Engineer: The target is a phage protein, or possibly one domain of it: METVQIVRIKDVIIEKISANDEELKRIFGCSKRQAGERRREMKKLPSQQKHLLDSGQLVTIKGFYEYLQYRGSQPWKKEMAKTVKMTR

The starting binder is a nanobody, numbered sequentially like the target: QVQLVESGGGLVQPGGSLRLSCVASGFISSSDVMNWFRQAPGKEREFVAGVIERLGITYYADSVKGRFTVSRDDAKNTVYLQMNSLKPEDTGVYYCKRIDLRRDEDLWGQGTQVTVSS

Predicted structure:
């Protein structure tokens, strides 16, 4: 499913633009598989749930960008470790 | 209708700098995805950097982070790639690409050659 929302700069509220894995591949230059892996990681992390749409099949483009910056950080490592313990 | 023309490539020594330009012949929306790709001989095109002006984001391949900067000048209808600390591995043809998010369309420039020789 493809969802496109136009982001407007002037006097309108910036609308979220969401993407599926194929669109993320085209935008960010990763593989479709890599995009899906990151999106599924985001589904597991409470801090990232706000960026997901359509039961986790879509992610906002800006949210995905921010996740790529967050991934690998110390806070990310702590959140990931805590989340894995809670699902055991 | 819109055409993209890259320029600014050339021969440079390792450690040097170049600034690439991508000039669009027609309007490019601030919502368009503007990417740089490169292709070394015998290899596939690989992503280098991208910008989406309306969202205020720039993003880079790991191999160029901290060395390359992408930017956009709407008044000149131009996207730039500032390349610093160049390495022989950066050699290739550099392409500008526009993705129109609304029409699901890709547009490629013809490329500009960058050669980093030891």
């Amino acid at each position: 499913m493809e969802t496109v929302q136009i982001v407007r700069i002037k006097d309108v509220i910036i609308e979220k633009i969401s993407a599926n894995d194929e669109e993320l591949k085209r935008i960010f230059g990763c593989s479709k598989r890599q995009a899906g892996e990151r999106r599924r990681e985001m589904k597991k992390l409470p801090s990232q749930q706000k960026h997901l749409l359509d039961s986790g099949q879509l992610v906002t483009i800006k949210g995905f960008y921010e996740y790529l910056q967050y991934r690998g950080s110390q806070p990310w490592k702590k959140e990931m470790a805590k989340t894995v313990k809670m699902t055991r | 209708q819109v055409q993209l023309v890259e320029s600014g490539g050339g021969l440079v020594q390792p450690g040097g700098s170049l600034r690439l330009s991508c000039v669009a012949s027609g309007f490019i929306s601030s919502s368009d995805v503007m990417n740089w790709f490169r292709q070394a001989p015998g290899k596939e095109r690989e992503f280098v950097a991208g910008v989406i002006e309306r969202l205020g984001i720039t993003y880079y391949a790991d191999s160029v982070k901290g060395r390359f900067t992408v930017s956009r000048d709407d008044a000149k209808n131009t996207v730039y790639l500032q390349m610093n600390s160049l390495k022989p591995e950066d050699t290739g043809v550099y392409y500008c690409k526009r993705i129109d998010l609304r029409r699901d369309e890709d547009l490629w420039g013809q490329g500009t050659q960058v050669t980093v020789s030891s």

How does it sit?

Analyst: All structures and binding changes here are computed predictions, not measurements. The binder's Val33, Phe47, Tyr59 and Leu101 gather around the target's helical Ile27 and Phe28, while Asn35 hydrogen-bonds to Ile27's backbone. CDR2 lies along target Ile61, Lys62 and Tyr65, and CDR3 meets target Arg26. Each trial is compared with the template, the best design so far.

Engineer: Binder Tyr59 contacts target Ile27, Phe28 and Tyr65 and hydrogen-bonds to Ile27's backbone; binder Ile99 touches Arg26. Do Y59L and I99W together favour binding or disfavour it?

Analyst: They are predicted to disfavour it. No reliable pose emerges, and either the lost ring or the added bulk could be responsible.

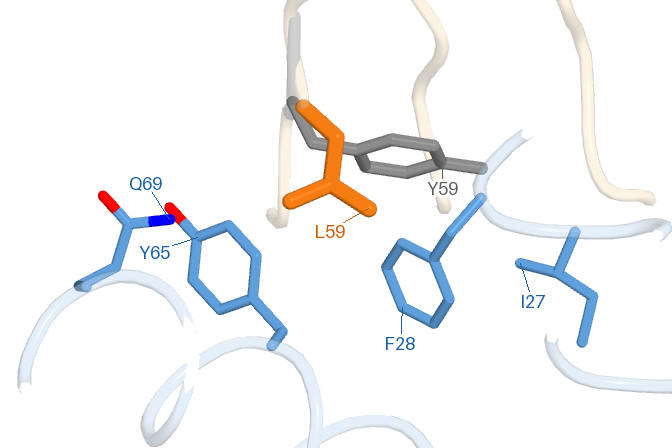
Y59L overlaid on the template's pose near target Ile27, Phe28 and Tyr65, with the old side chain gray, the new orange and target residues blue. In every panel, a dashed line is a polar contact in that particular model; only those that persist from model to model count as bonds in the text.

Engineer: Binder Leu101 rests against target Ile27. How would you describe the impact of L101M?

Analyst: Negative, by prediction, with the pose uncertain. Flexible methionine may fit this hydrophobic spot less snugly than branched leucine.

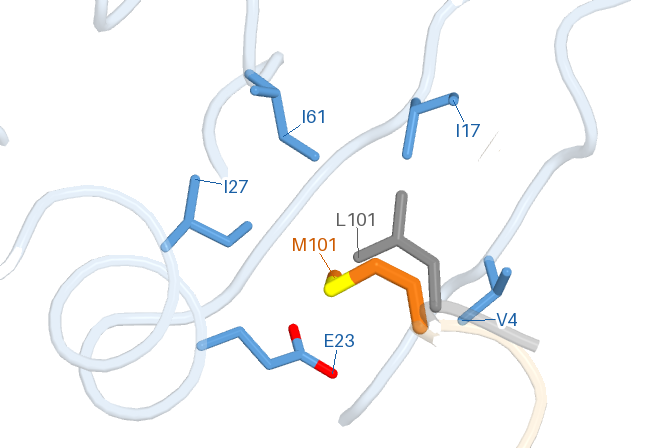
L101M overlaid on the template's pose near target Ile17 and Ile27.

Engineer: Does Y59I alone, replacing the ring against target Ile27, Phe28 and Tyr65, tend to improve or spoil binding?

Analyst: It is expected to spoil it. The binder finds no dependable placement, which suggests that hydrophobicity cannot replace tyrosine's broad ring and hydrogen-bond donor.

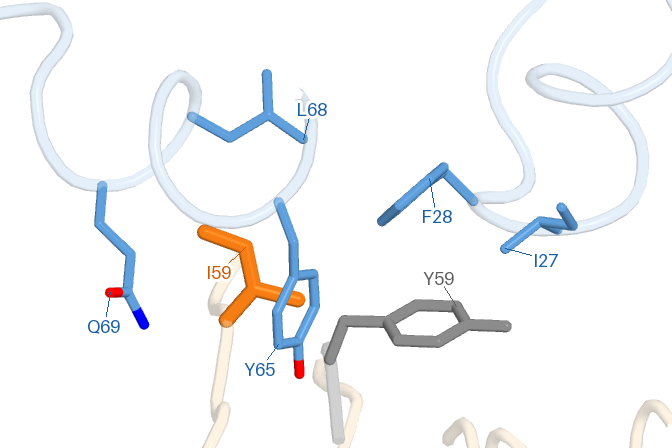
Y59I beside target Ile27, Phe28 and Tyr65.

Engineer: Binder Val33 touches target Ile27, while binder Arg54 has no lasting contact. Do V33F and R54F favour binding?

Analyst: The pair is predicted to disfavour it and leaves the pose unresolved. Phenylalanine might crowd valine's space, but neither change is isolated.

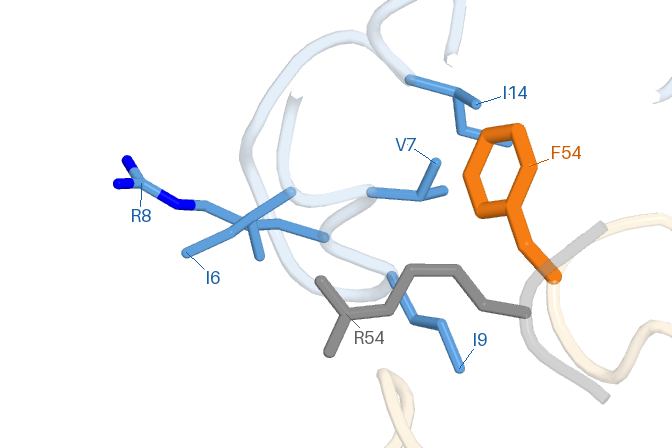
R54F overlaid on the template's pose near target Arg8, Ile9 and Ile14.

Engineer: Binder Ile57 lies against target Lys62 and Tyr65, and Tyr59 against Ile27, Phe28 and Tyr65. What is the impact of I57T with Y59R?

Analyst: Most likely negative, with no trustworthy pose predicted. Both put polar groups against a largely hydrophobic patch, which may be costly.

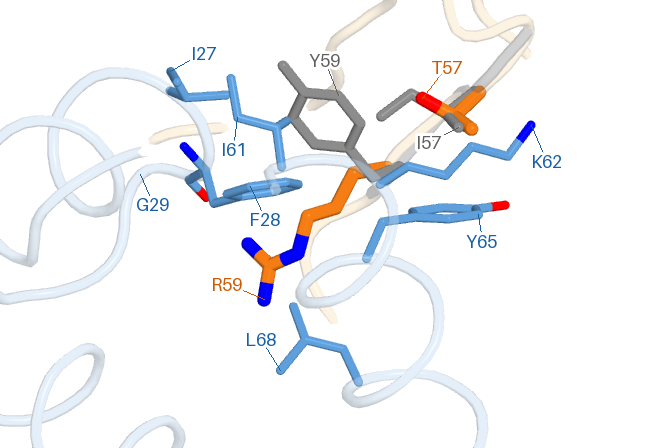
I57T and Y59R overlaid on the template's pose near target Phe28, Lys62 and Tyr65.

Engineer: Binder Arg102 holds no consistent contact. Does R102H improve or spoil binding?

Analyst: It is predicted to spoil it, and the pose becomes doubtful. The contacts don't explain why.

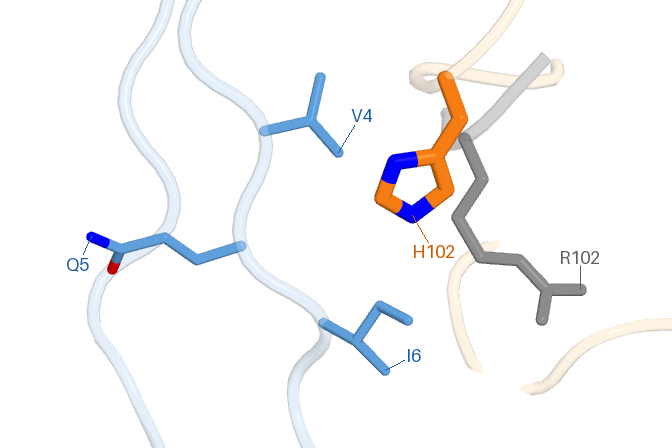
R102H overlaid on the template's pose near target Val4, Gln5 and Ile6.

Engineer: Binder Ile99 leans on target Arg26. Does I99D favour binding or disfavour it?

Analyst: Disfavours it, in the prediction, with no clear pose. Although aspartate could pair with arginine, this position may need nonpolar bulk against the arginine's stem instead.

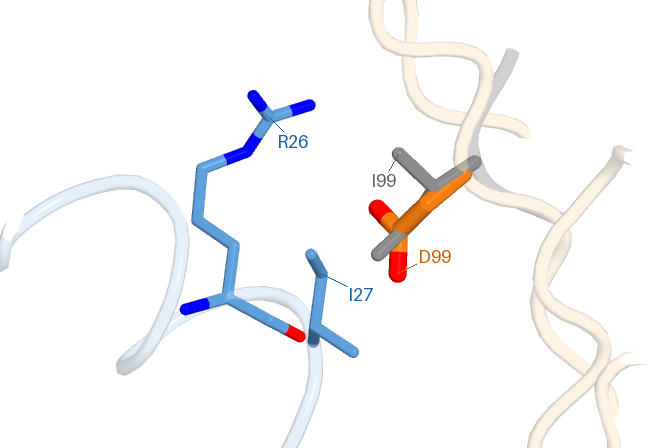
I99D overlaid on the template's pose near target Arg26 and Ile27.

Engineer: Binder Ile57 touches target Lys62 and Tyr65, and Thr58's backbone hydrogen-bonds to Tyr65. How would you describe I57L with T58R?

Analyst: Its predicted impact is negligible, so the template stays. Leu57 keeps both contacts, Arg58 only grazes Tyr65, and binder Leu55 gains target Ile17. Leucine seems a reasonable stand-in for isoleucine here.

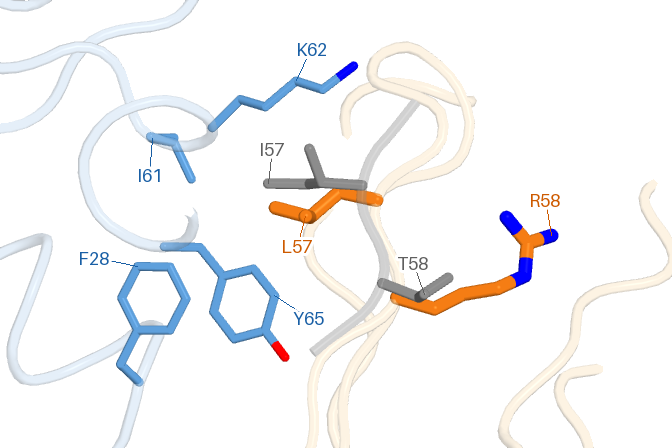
I57L and T58R beside target Lys62 and Tyr65.

Engineer: Binder Asp106 forms a salt bridge with target Arg26. Does D106S improve or spoil binding?

Analyst: It is expected to spoil it. No convincing pose remains, plausibly because short, neutral serine cannot supply that charge pair.

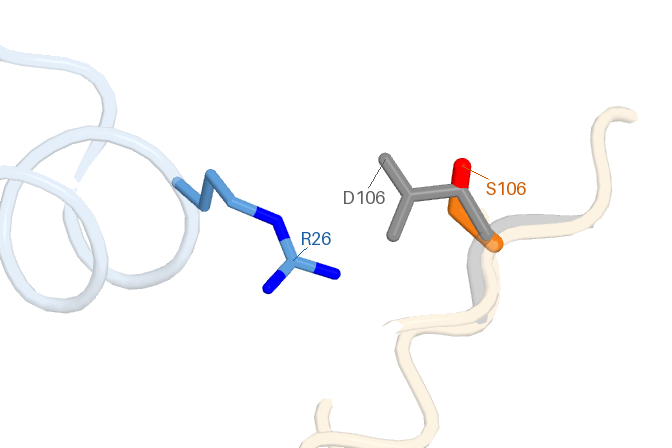
D106S overlaid on the template's pose near target Arg26.

Engineer: Take I57L with Y59R, at the binder positions that share target Tyr65. Does that favour binding?

Analyst: It is predicted to disfavour it, without a settled pose. Leu57 is tolerated alongside Arg58, so suspicion falls on the charged Arg59.

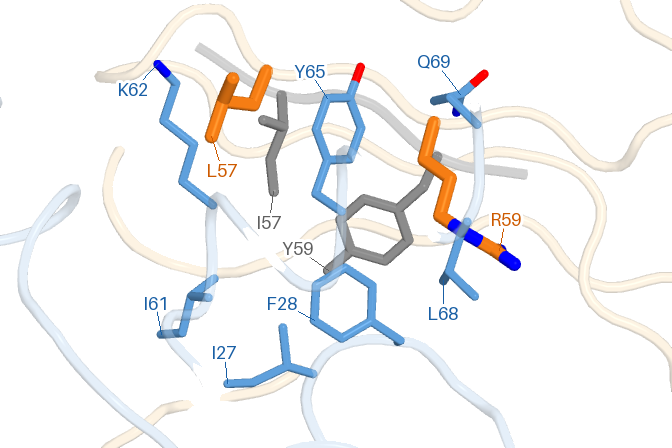
I57L and Y59R beside target Ile27, Phe28 and Tyr65.

Engineer: Binder Ile52 brushes target Ile27 and Ile61, and Asp104 forms a salt bridge with Arg26. What impact do I52V and D104N have?

Analyst: A negative one is predicted, and the placement is unreliable. One change trims a side chain and the other removes a charge; their effects cannot be separated.

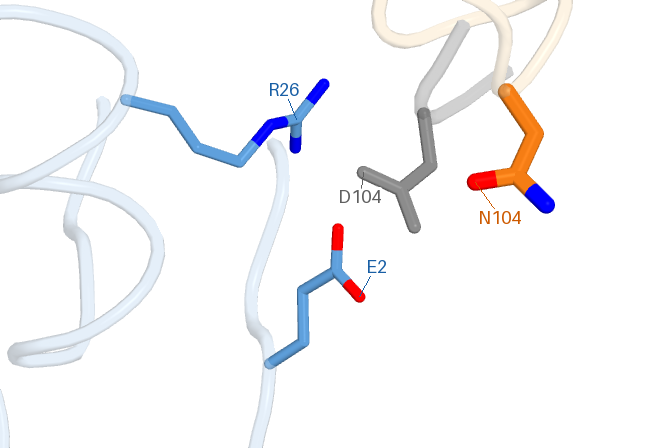
D104N overlaid on the template's pose near target Glu2 and Arg26.

Engineer: Do Y59W, at the ring facing target Ile27, Phe28 and Tyr65, and R102V, at an arginine without a regular partner, improve or spoil binding?

Analyst: They are predicted to improve it, and both enter the template. Trp59 loses Tyr65 but keeps Ile27, Phe28 and the hydrogen bond to Ile27's backbone. Val102 reaches target Ile14. An aromatic donor and a new hydrophobic contact could each help, so the credit belongs to the pair.

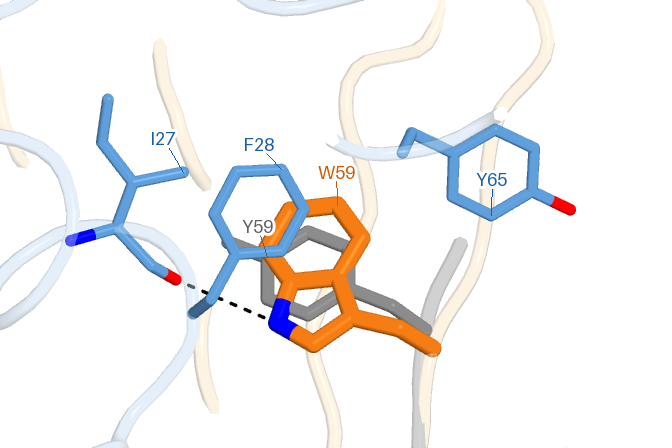
Y59W beside target Ile27, Phe28 and Tyr65.

Engineer: Binder Leu55 touches target Ile61, and its backbone hydrogen-bonds to Lys62. Does L55G favour binding or disfavour it?

Analyst: Disfavours it, as modelled. Gly55 holds no contact, the pose shifts, and binder Arg54 loses the salt bridge it makes with target Glu15 in this template. Leucine's bulk probably anchors the loop.

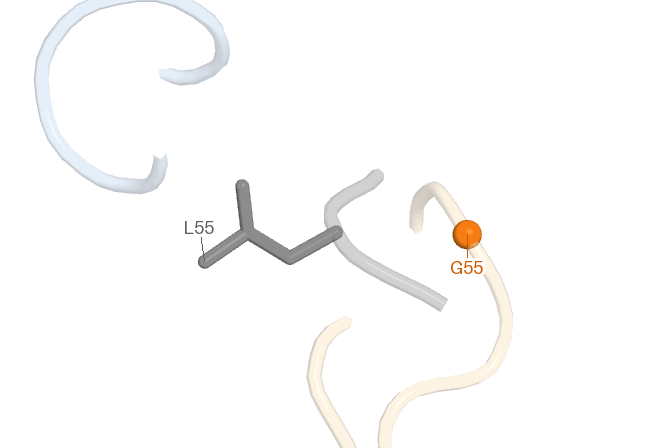
L55G with the old binder overlaid on the new pose, and no target residue close enough to draw.

Engineer: How would you describe the impact of D104F, replacing a binder aspartate paired with target Arg26?

Analyst: Positive, by prediction, and it joins the template. Phe104 lies against target Glu23 and Ile27, and its backbone hydrogen-bonds to Arg26. The pose shifts: binder Ser31 gains Ile14, Leu55 trades Ile61 for Ile14 and Glu15, and Arg54 leaves Glu15. The new seating apparently outweighs the lost salt bridges.

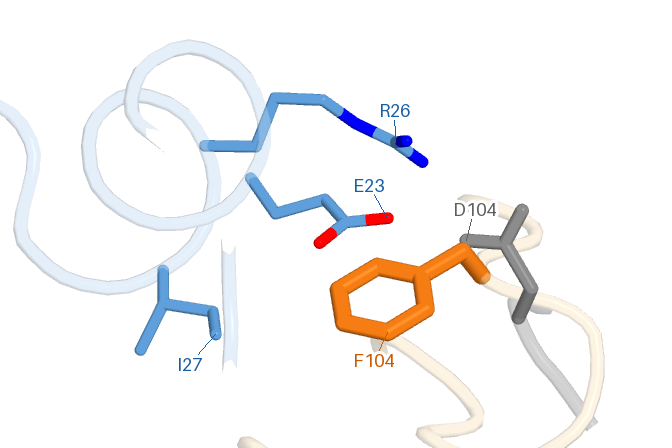
D104F beside target Glu23, Arg26 and Ile27.

Engineer: Binder Thr58 hydrogen-bonds to target Tyr65 through its backbone. Does T58R alone improve or spoil binding?

Analyst: It seems to do neither in the prediction, so threonine stays. Arg58 keeps the same bond, which presumably depends little on the side chain.

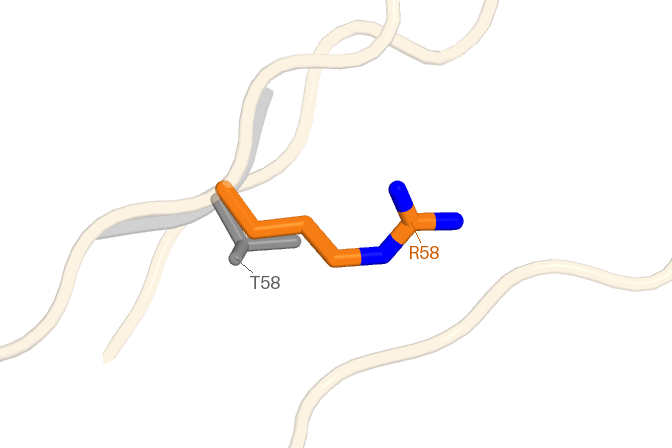
T58R, with no target residue close enough to draw.

Engineer: Binder Leu55 now contacts target Ile14, Glu15 and Lys62. Does L55H favour binding or disfavour it?

Analyst: It is predicted to disfavour it strongly. His55 retains only Lys62 and the pose moves. Binder Ser31 loses Ile14 and Trp59 loses Ile27, despite new contacts with target Glu15, Lys16 and Leu68. Like glycine, polar histidine probably fails to provide a hydrophobic anchor.

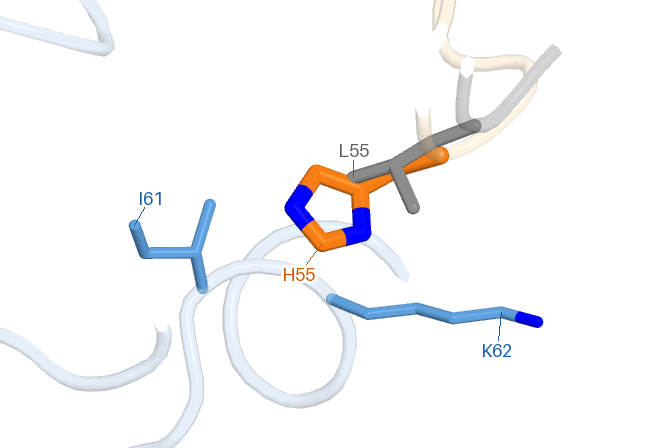
L55H near target Ile61 and Lys62, with the old binder overlaid on the new pose.

Engineer: Binder Phe104 touches target Glu23 and Ile27, with a backbone bond to Arg26. What is the impact of F104H?

Analyst: It is computed to be positive, and histidine enters the template. Yet His104 only skims Arg26, binder Lys97 loses a hydrogen bond to Arg26's backbone, and Ile99 loses Ile27. These contacts don't account for the gain.

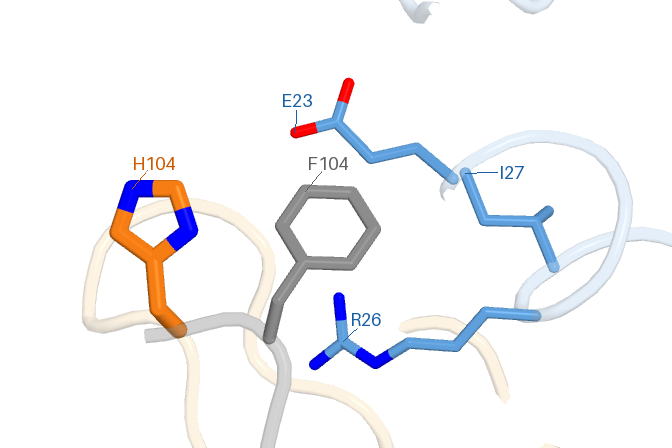
F104H beside target Glu23, Arg26 and Ile27.

Engineer: Binder Ile99 still rests on target Arg26. Does I99T improve or spoil binding?

Analyst: It is expected to spoil it. Thr99 hardly reaches Arg26. As with aspartate, a smaller, more polar side chain probably covers the arginine poorly.

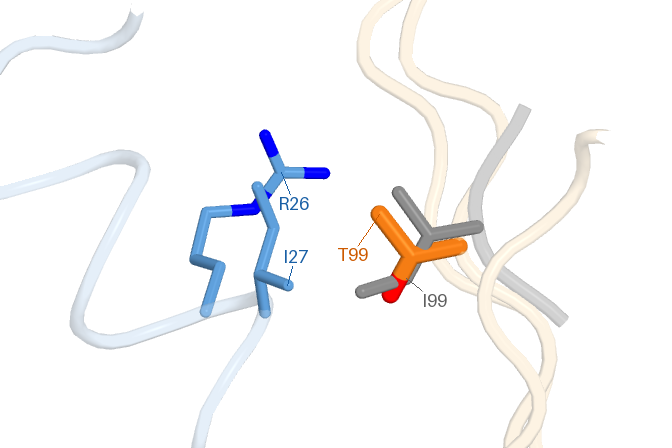
I99T beside target Arg26 and Ile27.

Engineer: Binder Ser31 touches target Lys10 and Ile14 and hydrogen-bonds to Asp11. Arg54 contacts Ile14 and forms a salt bridge with Asp11. Do S31L and R54A favour binding?

Analyst: They are predicted to disfavour it. Leu31 touches Ile17 instead, and Ala54 has no stable partner. Binder Leu55 slips from Glu15 back to Ile61, and Trp59 loses a hydrogen bond to Phe28's backbone. Leaving Asp11 without either partner is a plausible cause, though neither change is isolated.

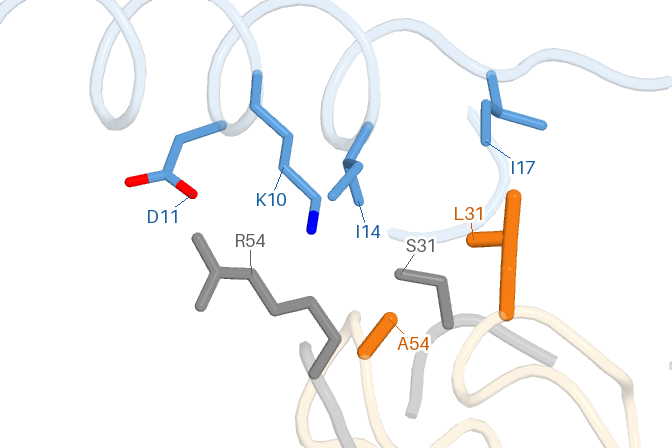
S31L and R54A near target Lys10, Asp11, Ile14 and Ile17.

Engineer: Which design is best overall?

Analyst: The one carrying Y59W, R102V and D104H: QVQLVESGGGLVQPGGSLRLSCVASGFISSSDVMNWFRQAPGKEREFVAGVIERLGITWYADSVKGRFTVSRDDAKNTVYLQMNSLKPEDTGVYYCKRIDLVRHEDLWGQGTQVTVSS

Its predicted binding is far better than the start's, with moderate confidence in the interface.

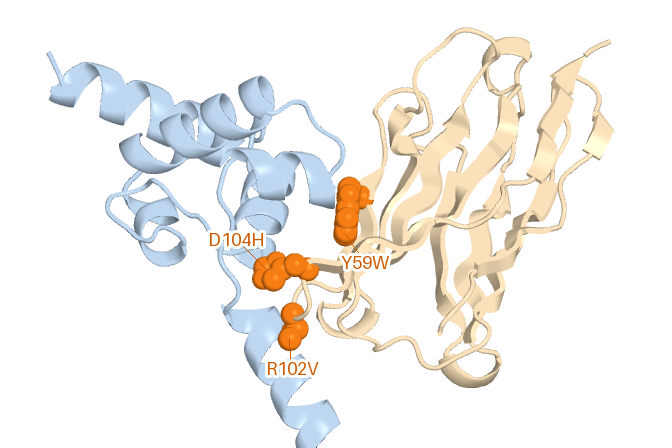
The whole final complex, with the target pale blue, the binder pale orange and side chains that differ from the start as orange spheres.

Engineer: What does this target want from a binder?

Analyst: The predictions favour hydrophobic cover for target Ile27 and Phe28, supplied by binder Val33, Phe47, Trp59 and Leu101, with Asn35 and Trp59 bonding to the target's backbone. Position 59 appears to need an aromatic hydrogen-bond donor. Leucine at 55 anchors CDR2, ending up against target Ile14, Glu15 and Lys62, while isoleucine at 57 covers Tyr65.

Target Arg26 seems best served by nonpolar Ile99 and acidic Asp106. Position 104 needs no acid: phenylalanine is preferred, and histidine more so. At the other edge, binder Ser31 and Arg54 engage target Asp11, while Asp100 and Val102 meet Lys10. Position 58 tolerates threonine or arginine.

The predictions argue against aliphatic or charged residues at 59, glycine or histidine at 55, small polar residues at 99, methionine at 101, histidine at 102, serine at 106, and removing both partners of target Asp11.